User: The target is a HerA helicase domain-containing protein from Clostridium: MKKSIDNNIELQKFKDEFESNLKIYEGKPGGGKSFSAKSEINQLSLMEDINIYVIDSHKEYKKLDRENVNINNDIENIFEILDDIYEKSGVLTVNQKTIVYIENFELYCRGREKQIKFLDYAEKLKHHGISFVLIVQDLEFMDRLIRNMYLLYCGEHYEFNRD

The starting minibinder is: DDDEDEESIVQRLLARFIERAIRRLRRDDDLPPFPPGTPIVDDGVLDGLSPDAALVIAFNIARVVRAYRAARRARRRR

Modelled complex:
């Protein structure tokens, strides 16, 4: 039996008009960011109303035998998969939420144009119940102004260290 | 013409981010929300600005919001 997470607070946060649908997990390899993401995915996958996509070209994530978890290892153009996710979430306004974990986000959004385009997608997709967790080693691949744009938009920015 | 829409995207995004920051700051101060469906910041408010200029404006607004929140947290901890 799927156990309802006692608080629907995470689902309520996705629906809050003023809350961001973007989280950033930042940290060096071995700092725990992927471990935290894997733990979150395992817990969230038990909820019937959540669909999870993992973009993972380095095969950091073990495949789960669950219908609501989709792990994608062969992505060259992130915007193509985002379009596909939007299309598949066609029953958007009701009880379903989609969470997209992007492991090694640096691989997919190099350059100012793509970085701005991603924020545009994220802002638009919020209204369709889609949220993002960006997993990066650091934000230095973005120039300072773009970094601040991301930090201005994101709701939670976690830095993962050994201590 | 088509490939240069980046400036329009940046201008719209930054206008939306500014509005969200204002609305969230107002909510955090327990002020009544603005009427729904009425934008405070027009999507075109940054029209004519280069992407760099629009980003500088949004950056300074973000710094003001962060400074306000930090000062508010320090007062509440007392």
């Amino acid at each position: 039996m799927k156990k309802s997470i006692d608080n629907n607070i995470e689902l309520q946060k996705f629906k809050d008009e003023f809350e961001s649908n973007l989280k950033i997990y930042e940290g060096k390899p071995g700092g725990g960011k992927s471990f935290s993401a894997k733990s979150e995915i395992n817990q969230l996958s038990l909820m019937e109303d959540i669909n999870i996509y993992v973009i993972d070209s380095h095969k950091e994530y073990k495949k789960l035998d669950r219908e609501n978890v989709n792990i994608n290892n062969d992505i060259e153009n992130i915007f193509e998969i985002l379009d596909d996710i939007y299309e598949k979430s066609g029953v958007l306004t009701v009880n379903q939420k989609t969470i997209v974990y992007i492991e090694n986000f640096e691989l997919y959004c190099r350059g100012r144009e793509k970085q701005i385009k991603f924020l545009d997608y994220a802002e638009k997709l919020k209204h369709h119940g889609i949220s993002f967790v960006l997993i990066v080693q650091d934000l230095e691949f973005m120039d300072r102004l773009i970094r601040n744009m991301y930090l201005l938009y994101c709701g939670e920015h976690y830095e993962f260290n050994r201590d | 013409d088509d490939d240069e829409d980046e400036e329009s995207i940046v201008q719209r995004l930054l206008a939306r981010f500014i509005e969200r920051a204002i609305r969230r700051l107002r909510r955090d101060d327990d002020l009544p929300p603005f009427p729904p469906g009425t934008p405070i910041v027009d999507d075109g408010v940054l029209d004519g600005l280069s992407p760099d200029a629009a980003l500088v404006i949004a950056f300074n607004i973000a710094r003001v919001v962060r400074a306000y929140r930090a000062a508010r947290r320090a007062r509440r901890r007392r």

Where is the site?

Advisor: It spans target helices bearing Ile116, Leu145, Met149 and Leu152, with charged Arg112, Asp120 and Glu123 alongside, and a loop around Phe18. All structures and binding outcomes here are computed, with nothing measured experimentally.

User: The starting design, our first reference, has no reliable pose. With Gln11 to Arg in its first helix, is it a weaker or stronger predicted partner?

Advisor: Stronger, it appears, so this becomes the reference. Arg11 makes no lasting target contact, leaving the gain unexplained.

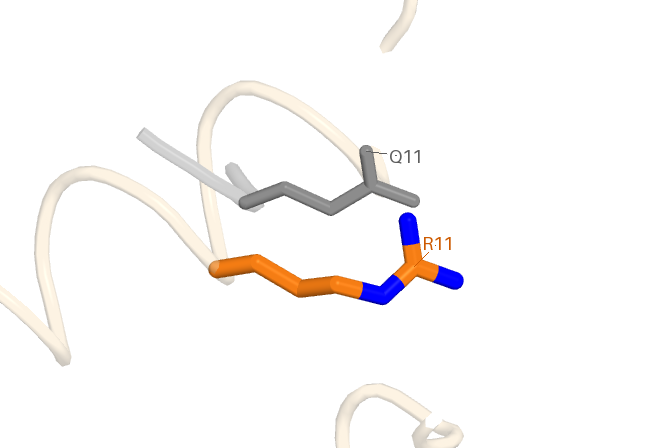
Gln11 to Arg, with old side chains gray, new ones orange and target residues blue, though none is close enough here. The close-ups each come from a single predicted structure, whose polar contacts are dashed; some don't hold up in repeat predictions, and the text doesn't count them.

User: In the second helix, Asp52 grazes target Leu145, and Leu55 rests on target Leu145, Asn148 and Met149. Does changing both to Phe compromise predicted binding?

Advisor: Yes, it does. No reliable pose remains; two rings may crowd this patch.

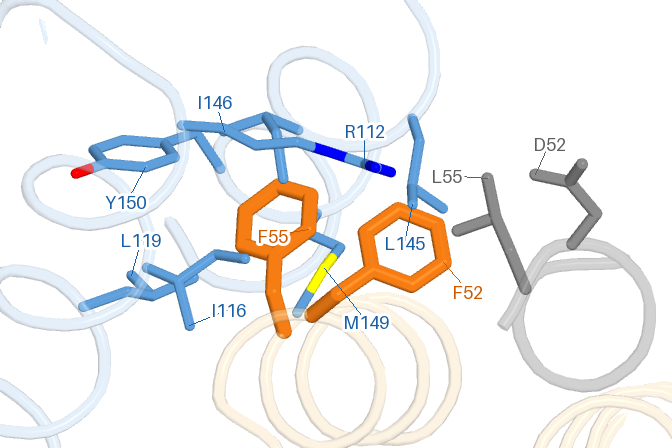
Asp52 and Leu55 to Phe, overlaid on the earlier pose near target Leu145 and Met149.

User: Glu6 forms a salt bridge with target Arg112; Phe17 contacts target Met149, Leu152 and Tyr153. Is Glu6 to Gln with Phe17 to Trp predicted stronger, weaker or unchanged?

Advisor: About unchanged, so the reference stays. The binder shifts, Gln6 touches target Arg112 without the bridge, and Trp17 meets target Phe18 and Leu152. New contacts may offset lost ones.

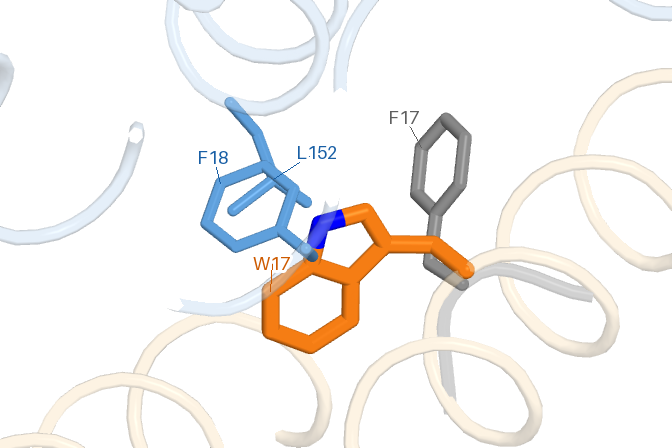
Phe17 to Trp by target Phe18 and Leu152, with the old binder overlaid on the new pose.

User: Leu14 lies against target Met149, and Ala62 brushes target Leu152. My colleague expects poorer binding from Leu14 to Lys with Ala62 to Leu. Is that so?

Advisor: Yes, the prediction is far worse, with no dependable pose. Burying a charge against methionine is plausibly costly, though Leu62 may contribute.

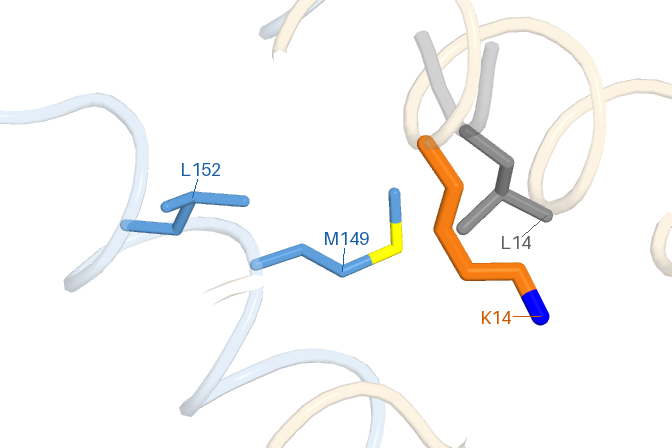
Leu14 to Lys beside target Met149 and Leu152.

User: Leu13 nestles among target Leu119, Asp120, Glu123 and Met149. Is Leu13 to Val, again with Ala62 to Leu, tolerated without losing predicted affinity?

Advisor: No, predicted affinity falls and the pose becomes uncertain. Valine may underfill the pocket, but Leu62, shared with the previous design, could explain both losses.

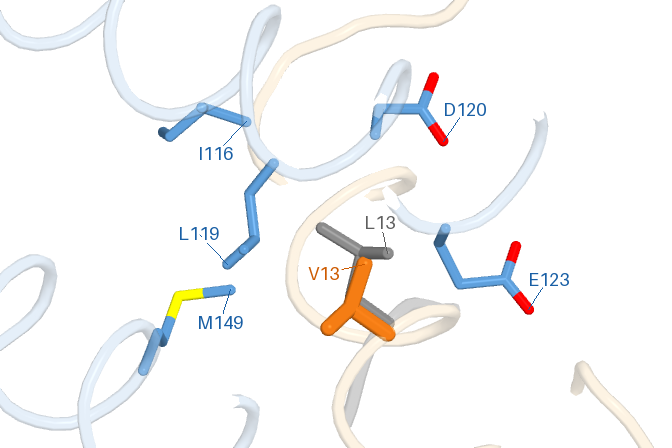
Leu13 to Val, overlaid on the earlier pose near target Leu119 and Met149.

User: Arg20 hydrogen-bonds to the target backbone at Leu152 and Tyr153; Arg27 skims target Glu19. Do Arg20 to Thr and Arg27 to Asn leave predicted binding better or worse?

Advisor: Neither, so both are dropped. The pose shifts, Thr20 just reaches target Phe18, and Asn27 has no stable contact. Those hydrogen bonds seem dispensable here.

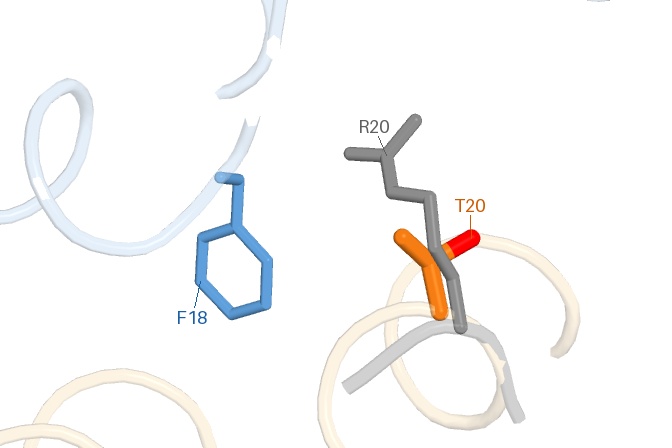
Arg20 to Thr near target Phe18, with the old binder overlaid on the new pose.

User: Terminal Asp1 has no steady partner, while Ile9 sits on target Ile116 and Asp120. Do Asp1 to Trp and Ile9 to Leu make a weaker or stronger partner?

Advisor: Apparently neither in the prediction, and the reference stands. Leu9 keeps both contacts. Trp1 hydrogen-bonds to target Asp83 and Tyr121, but anchoring a flexible end may earn little.

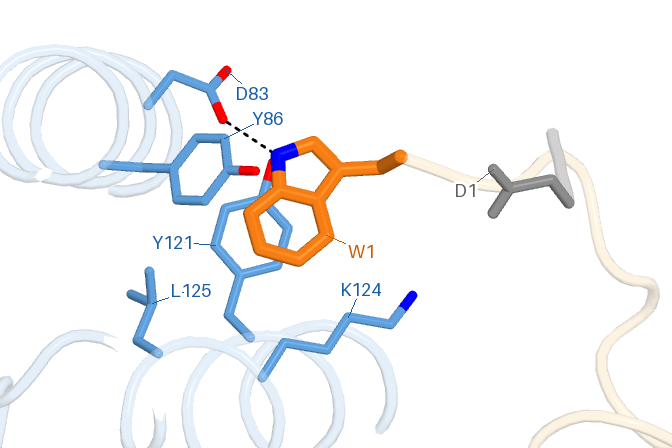
Asp1 to Trp near target Asp83 and Tyr121, with the old binder overlaid on the new pose.

User: Does Ile9 to Leu compromise predicted binding when paired with Asp52 to Glu, at the edge of target Leu145?

Advisor: No, it improves, and both edits carry forward. Leu9 keeps target Ile116, while Glu52 still only grazes target Leu145. The binder shifts, and its Arg16 replaces Arg12 in bridging target Asp120. That repositioning may help, though neither edit is isolated.

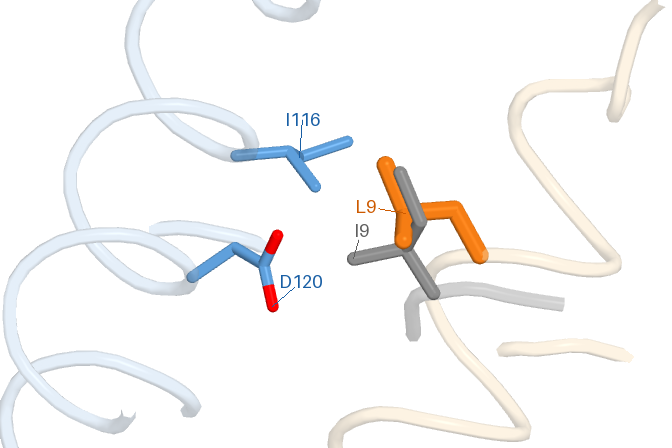
Ile9 to Leu beside target Ile116 and Asp120.

User: Arg24 forms a salt bridge with target Glu19. Sort Arg24 to Gly: stronger, weaker or no change?

Advisor: No predicted change, and it is not kept. Gly24 scarcely reaches target Glu19, suggesting the bridge adds little, as is common for exposed ion pairs.

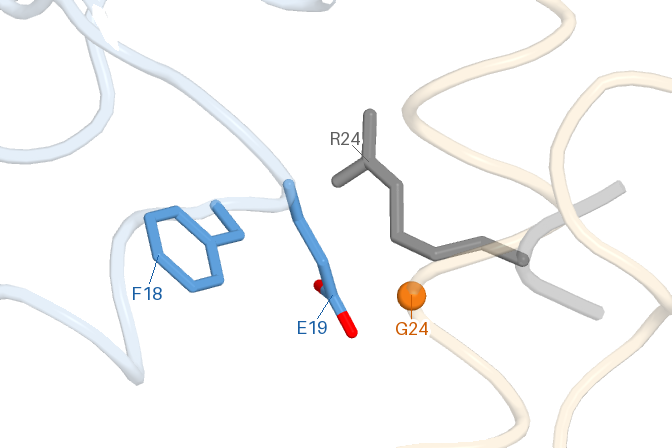
Arg24 to Gly near target Phe18 and Glu19.

User: Leu13 occupies its pocket by target Leu119, and Phe59 covers target Leu152. Is my colleague right to expect poorer binding from Leu13 to Tyr with Phe59 to His?

Advisor: Yes, predicted binding is much poorer, without a credible pose. Tyrosine may overfill the pocket, although His59 could share the blame.

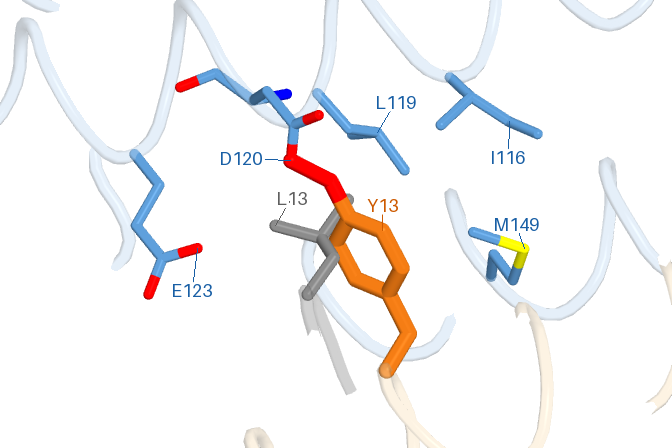
Leu13 to Tyr among target Leu119, Asp120, Glu123 and Met149.

User: Val10 touches target Ile116 and Met149; Ala62 still brushes target Leu152. Are Val10 to Ile and Ala62 to Gln tolerated?

Advisor: Yes, and predicted affinity even improves, making this the reference. Ile10 brings an extra carbon to the same hydrophobic partners, while Gln62 lies against target Leu152 and hydrogen-bonds to its backbone. Either could help.

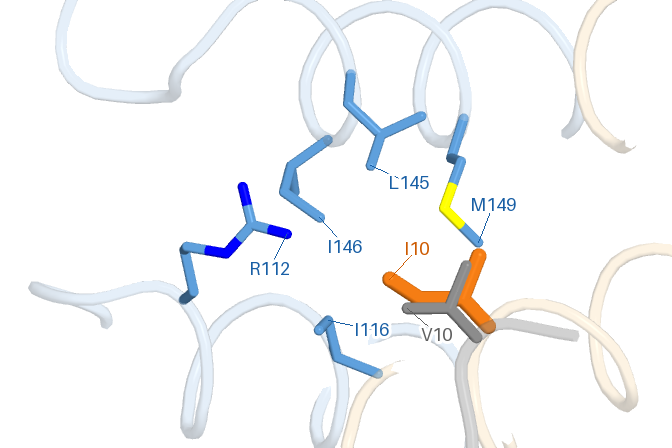
Val10 to Ile beside target Ile116 and Met149.

User: Glu6 still pairs with target Arg112, and Pro51 rests on target Leu145. Is predicted binding better or worse with Glu6 to Gln and Pro51 to Thr?

Advisor: Far worse. Gln6 loses target Arg112, and Thr51 hardly touches target Leu145. Since Gln6 was tolerated in an earlier pairing, losing the rigid proline may matter, or the bridge may count for more in this pose.

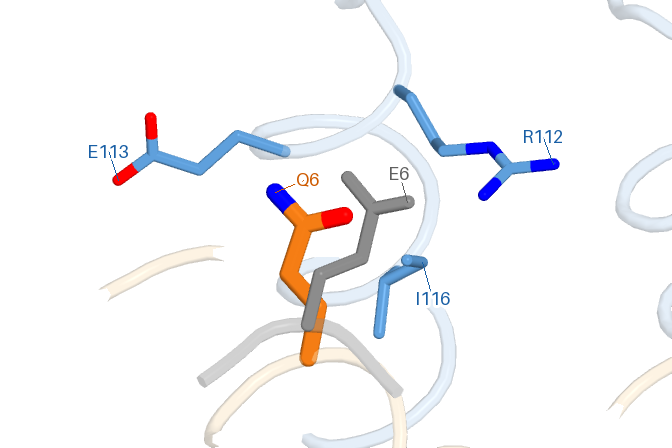
Glu6 to Gln near target Arg112 and Ile116.

User: Glu6 has that same bridge, and Arg27 now lacks a steady partner. Do Glu6 to Lys and Arg27 to Tyr give a weaker or stronger partner?

Advisor: Weaker, the prediction suggests. Tyr27 finds target Leu11, Phe14 and Lys15, but Lys6 loses target Arg112, which would probably repel it.

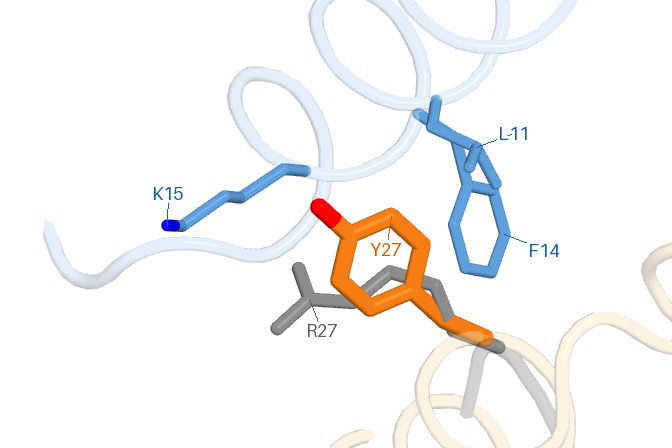
Arg27 to Tyr near target Leu11, Phe14 and Lys15, with the old binder overlaid on the new pose.

User: Glu6 and Ile10 both contact target Ile116. Do Glu6 to Pro and Ile10 back to Val compromise predicted binding?

Advisor: Yes. Val10 keeps its partners, but Pro6 loses the salt bridge, and binder Leu13 leaves target Leu119. Proline may disturb the helix, and valine may pack less fully.

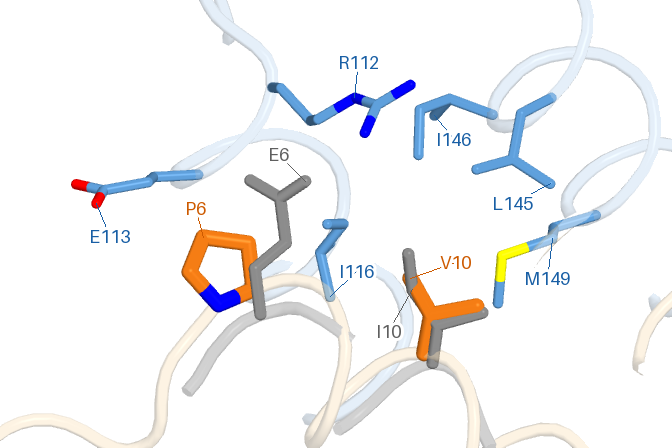
Glu6 to Pro and Ile10 to Val near target Arg112, Ile116 and Met149.

User: Arg20 hydrogen-bonds to target Tyr153's backbone, and Phe59 covers target Leu152. Where do Arg20 to Lys and Phe59 to Gln fall: stronger, weaker or unchanged?

Advisor: A stronger predicted binder, and the new reference. The contacts don't explain it: Lys20 loses the hydrogen bond and sits near the like-charged target Lys126, while Gln59 only skims target Asn148 and Leu152.

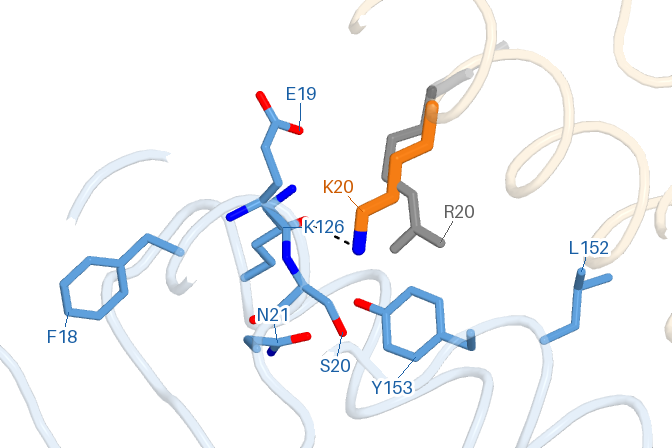
Arg20 to Lys near target Lys126 and Tyr153.

User: Lys20 neighbors target Lys126, and Arg24 now just brushes target Glu19. My colleague expects Lys20 to Arg with Arg24 to Thr to bind more poorly. Do you agree?

Advisor: No, it is predicted to bind more strongly, and both edits stay. Arg20 bridges target Glu123 and hydrogen-bonds to target Glu19's backbone, Thr24 bonds to target Phe18's backbone, and binder Phe17 and Ala21 close onto Phe18. Gripping this loop probably outweighs losing Gln62's hydrogen bond. With arginine restored, Gln59 looks the likelier source of the previous gain.

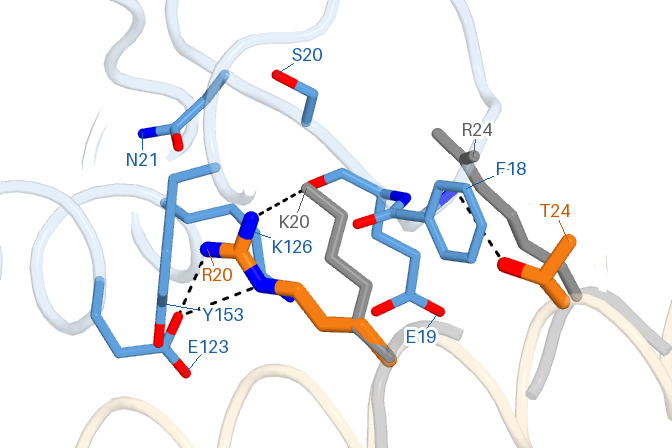
Lys20 to Arg and Arg24 to Thr near target Phe18, Glu19 and Glu123.

User: Phe17 contacts target Phe18, Leu152 and Tyr153; Asp29 has no regular partner. Are Phe17 to Tyr and Asp29 to Ala tolerated?

Advisor: Yes, with predicted affinity about unchanged, so the reference stays. Tyr17 keeps all three partners and Ala29 gains none, suggesting the hydroxyl adds little.

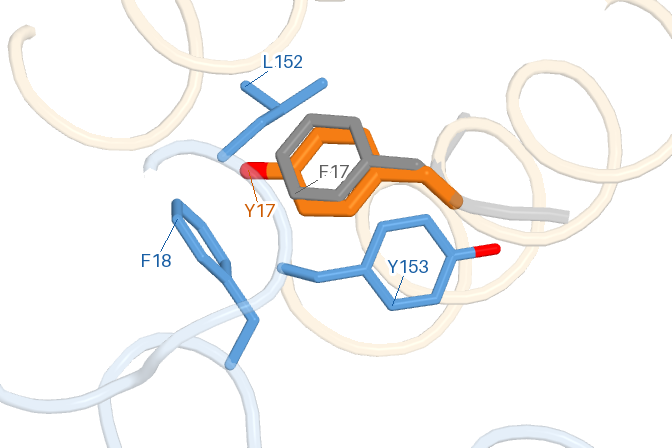
Phe17 to Tyr among target Phe18, Leu152 and Tyr153.

User: Arg77, ending the second helix, also has no regular partner. Is predicted binding better or worse with Arg77 to Ala and that same Phe17 to Tyr?

Advisor: Worse. Tyr17 keeps its partners and Ala77 has none, but binder Arg20 stops packing against target Phe18 and Glu19. Arg77's loss may act indirectly; the contacts don't show how.

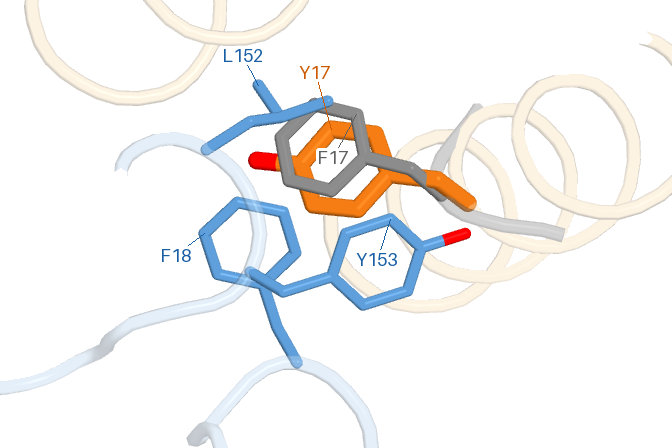
Phe17 to Tyr beside target Phe18, Leu152 and Tyr153.

User: Which design is best overall?

Advisor: The one retaining Arg11, Leu9, Glu52, Ile10, Gln62, Gln59 and Thr24, with a confident modelled interface and far better predicted binding than the start: DDDEDEESLIRRLLARFIERAIRTLRRDDDLPPFPPGTPIVDDGVLDGLSPEAALVIAQNIQRVVRAYRAARRARRRR

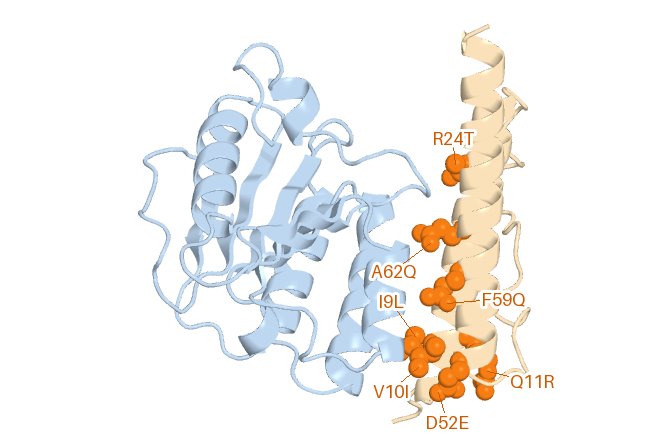
The final complex, target pale blue and binder pale orange, with changed side chains as orange spheres.

User: What does this target want from a binder?

Advisor: The predictions favor aliphatic side chains at binder positions 9, 10, 13, 14 and 55 over target Ile116, Leu119, Leu145 and Met149, plus an aromatic ring at 17 by target Phe18, Leu152 and Tyr153. Glutamines suit 59 and 62, beside target Leu152.

Around that core, they favor binder Glu6 facing target Arg112, Arg20 reaching target Glu123, and Thr24 at the loop backbone. Binder Arg23, Arg27, Arg66 and Arg69 pair with the loop's acidic residues, though their individual worth is uncertain.

They disfavor designs with lysine or proline at 6, a resized Leu13, a charge at 14, Thr51, rings at 52 and 55, or Leu62. These edits all came in pairs, so each warning is tentative.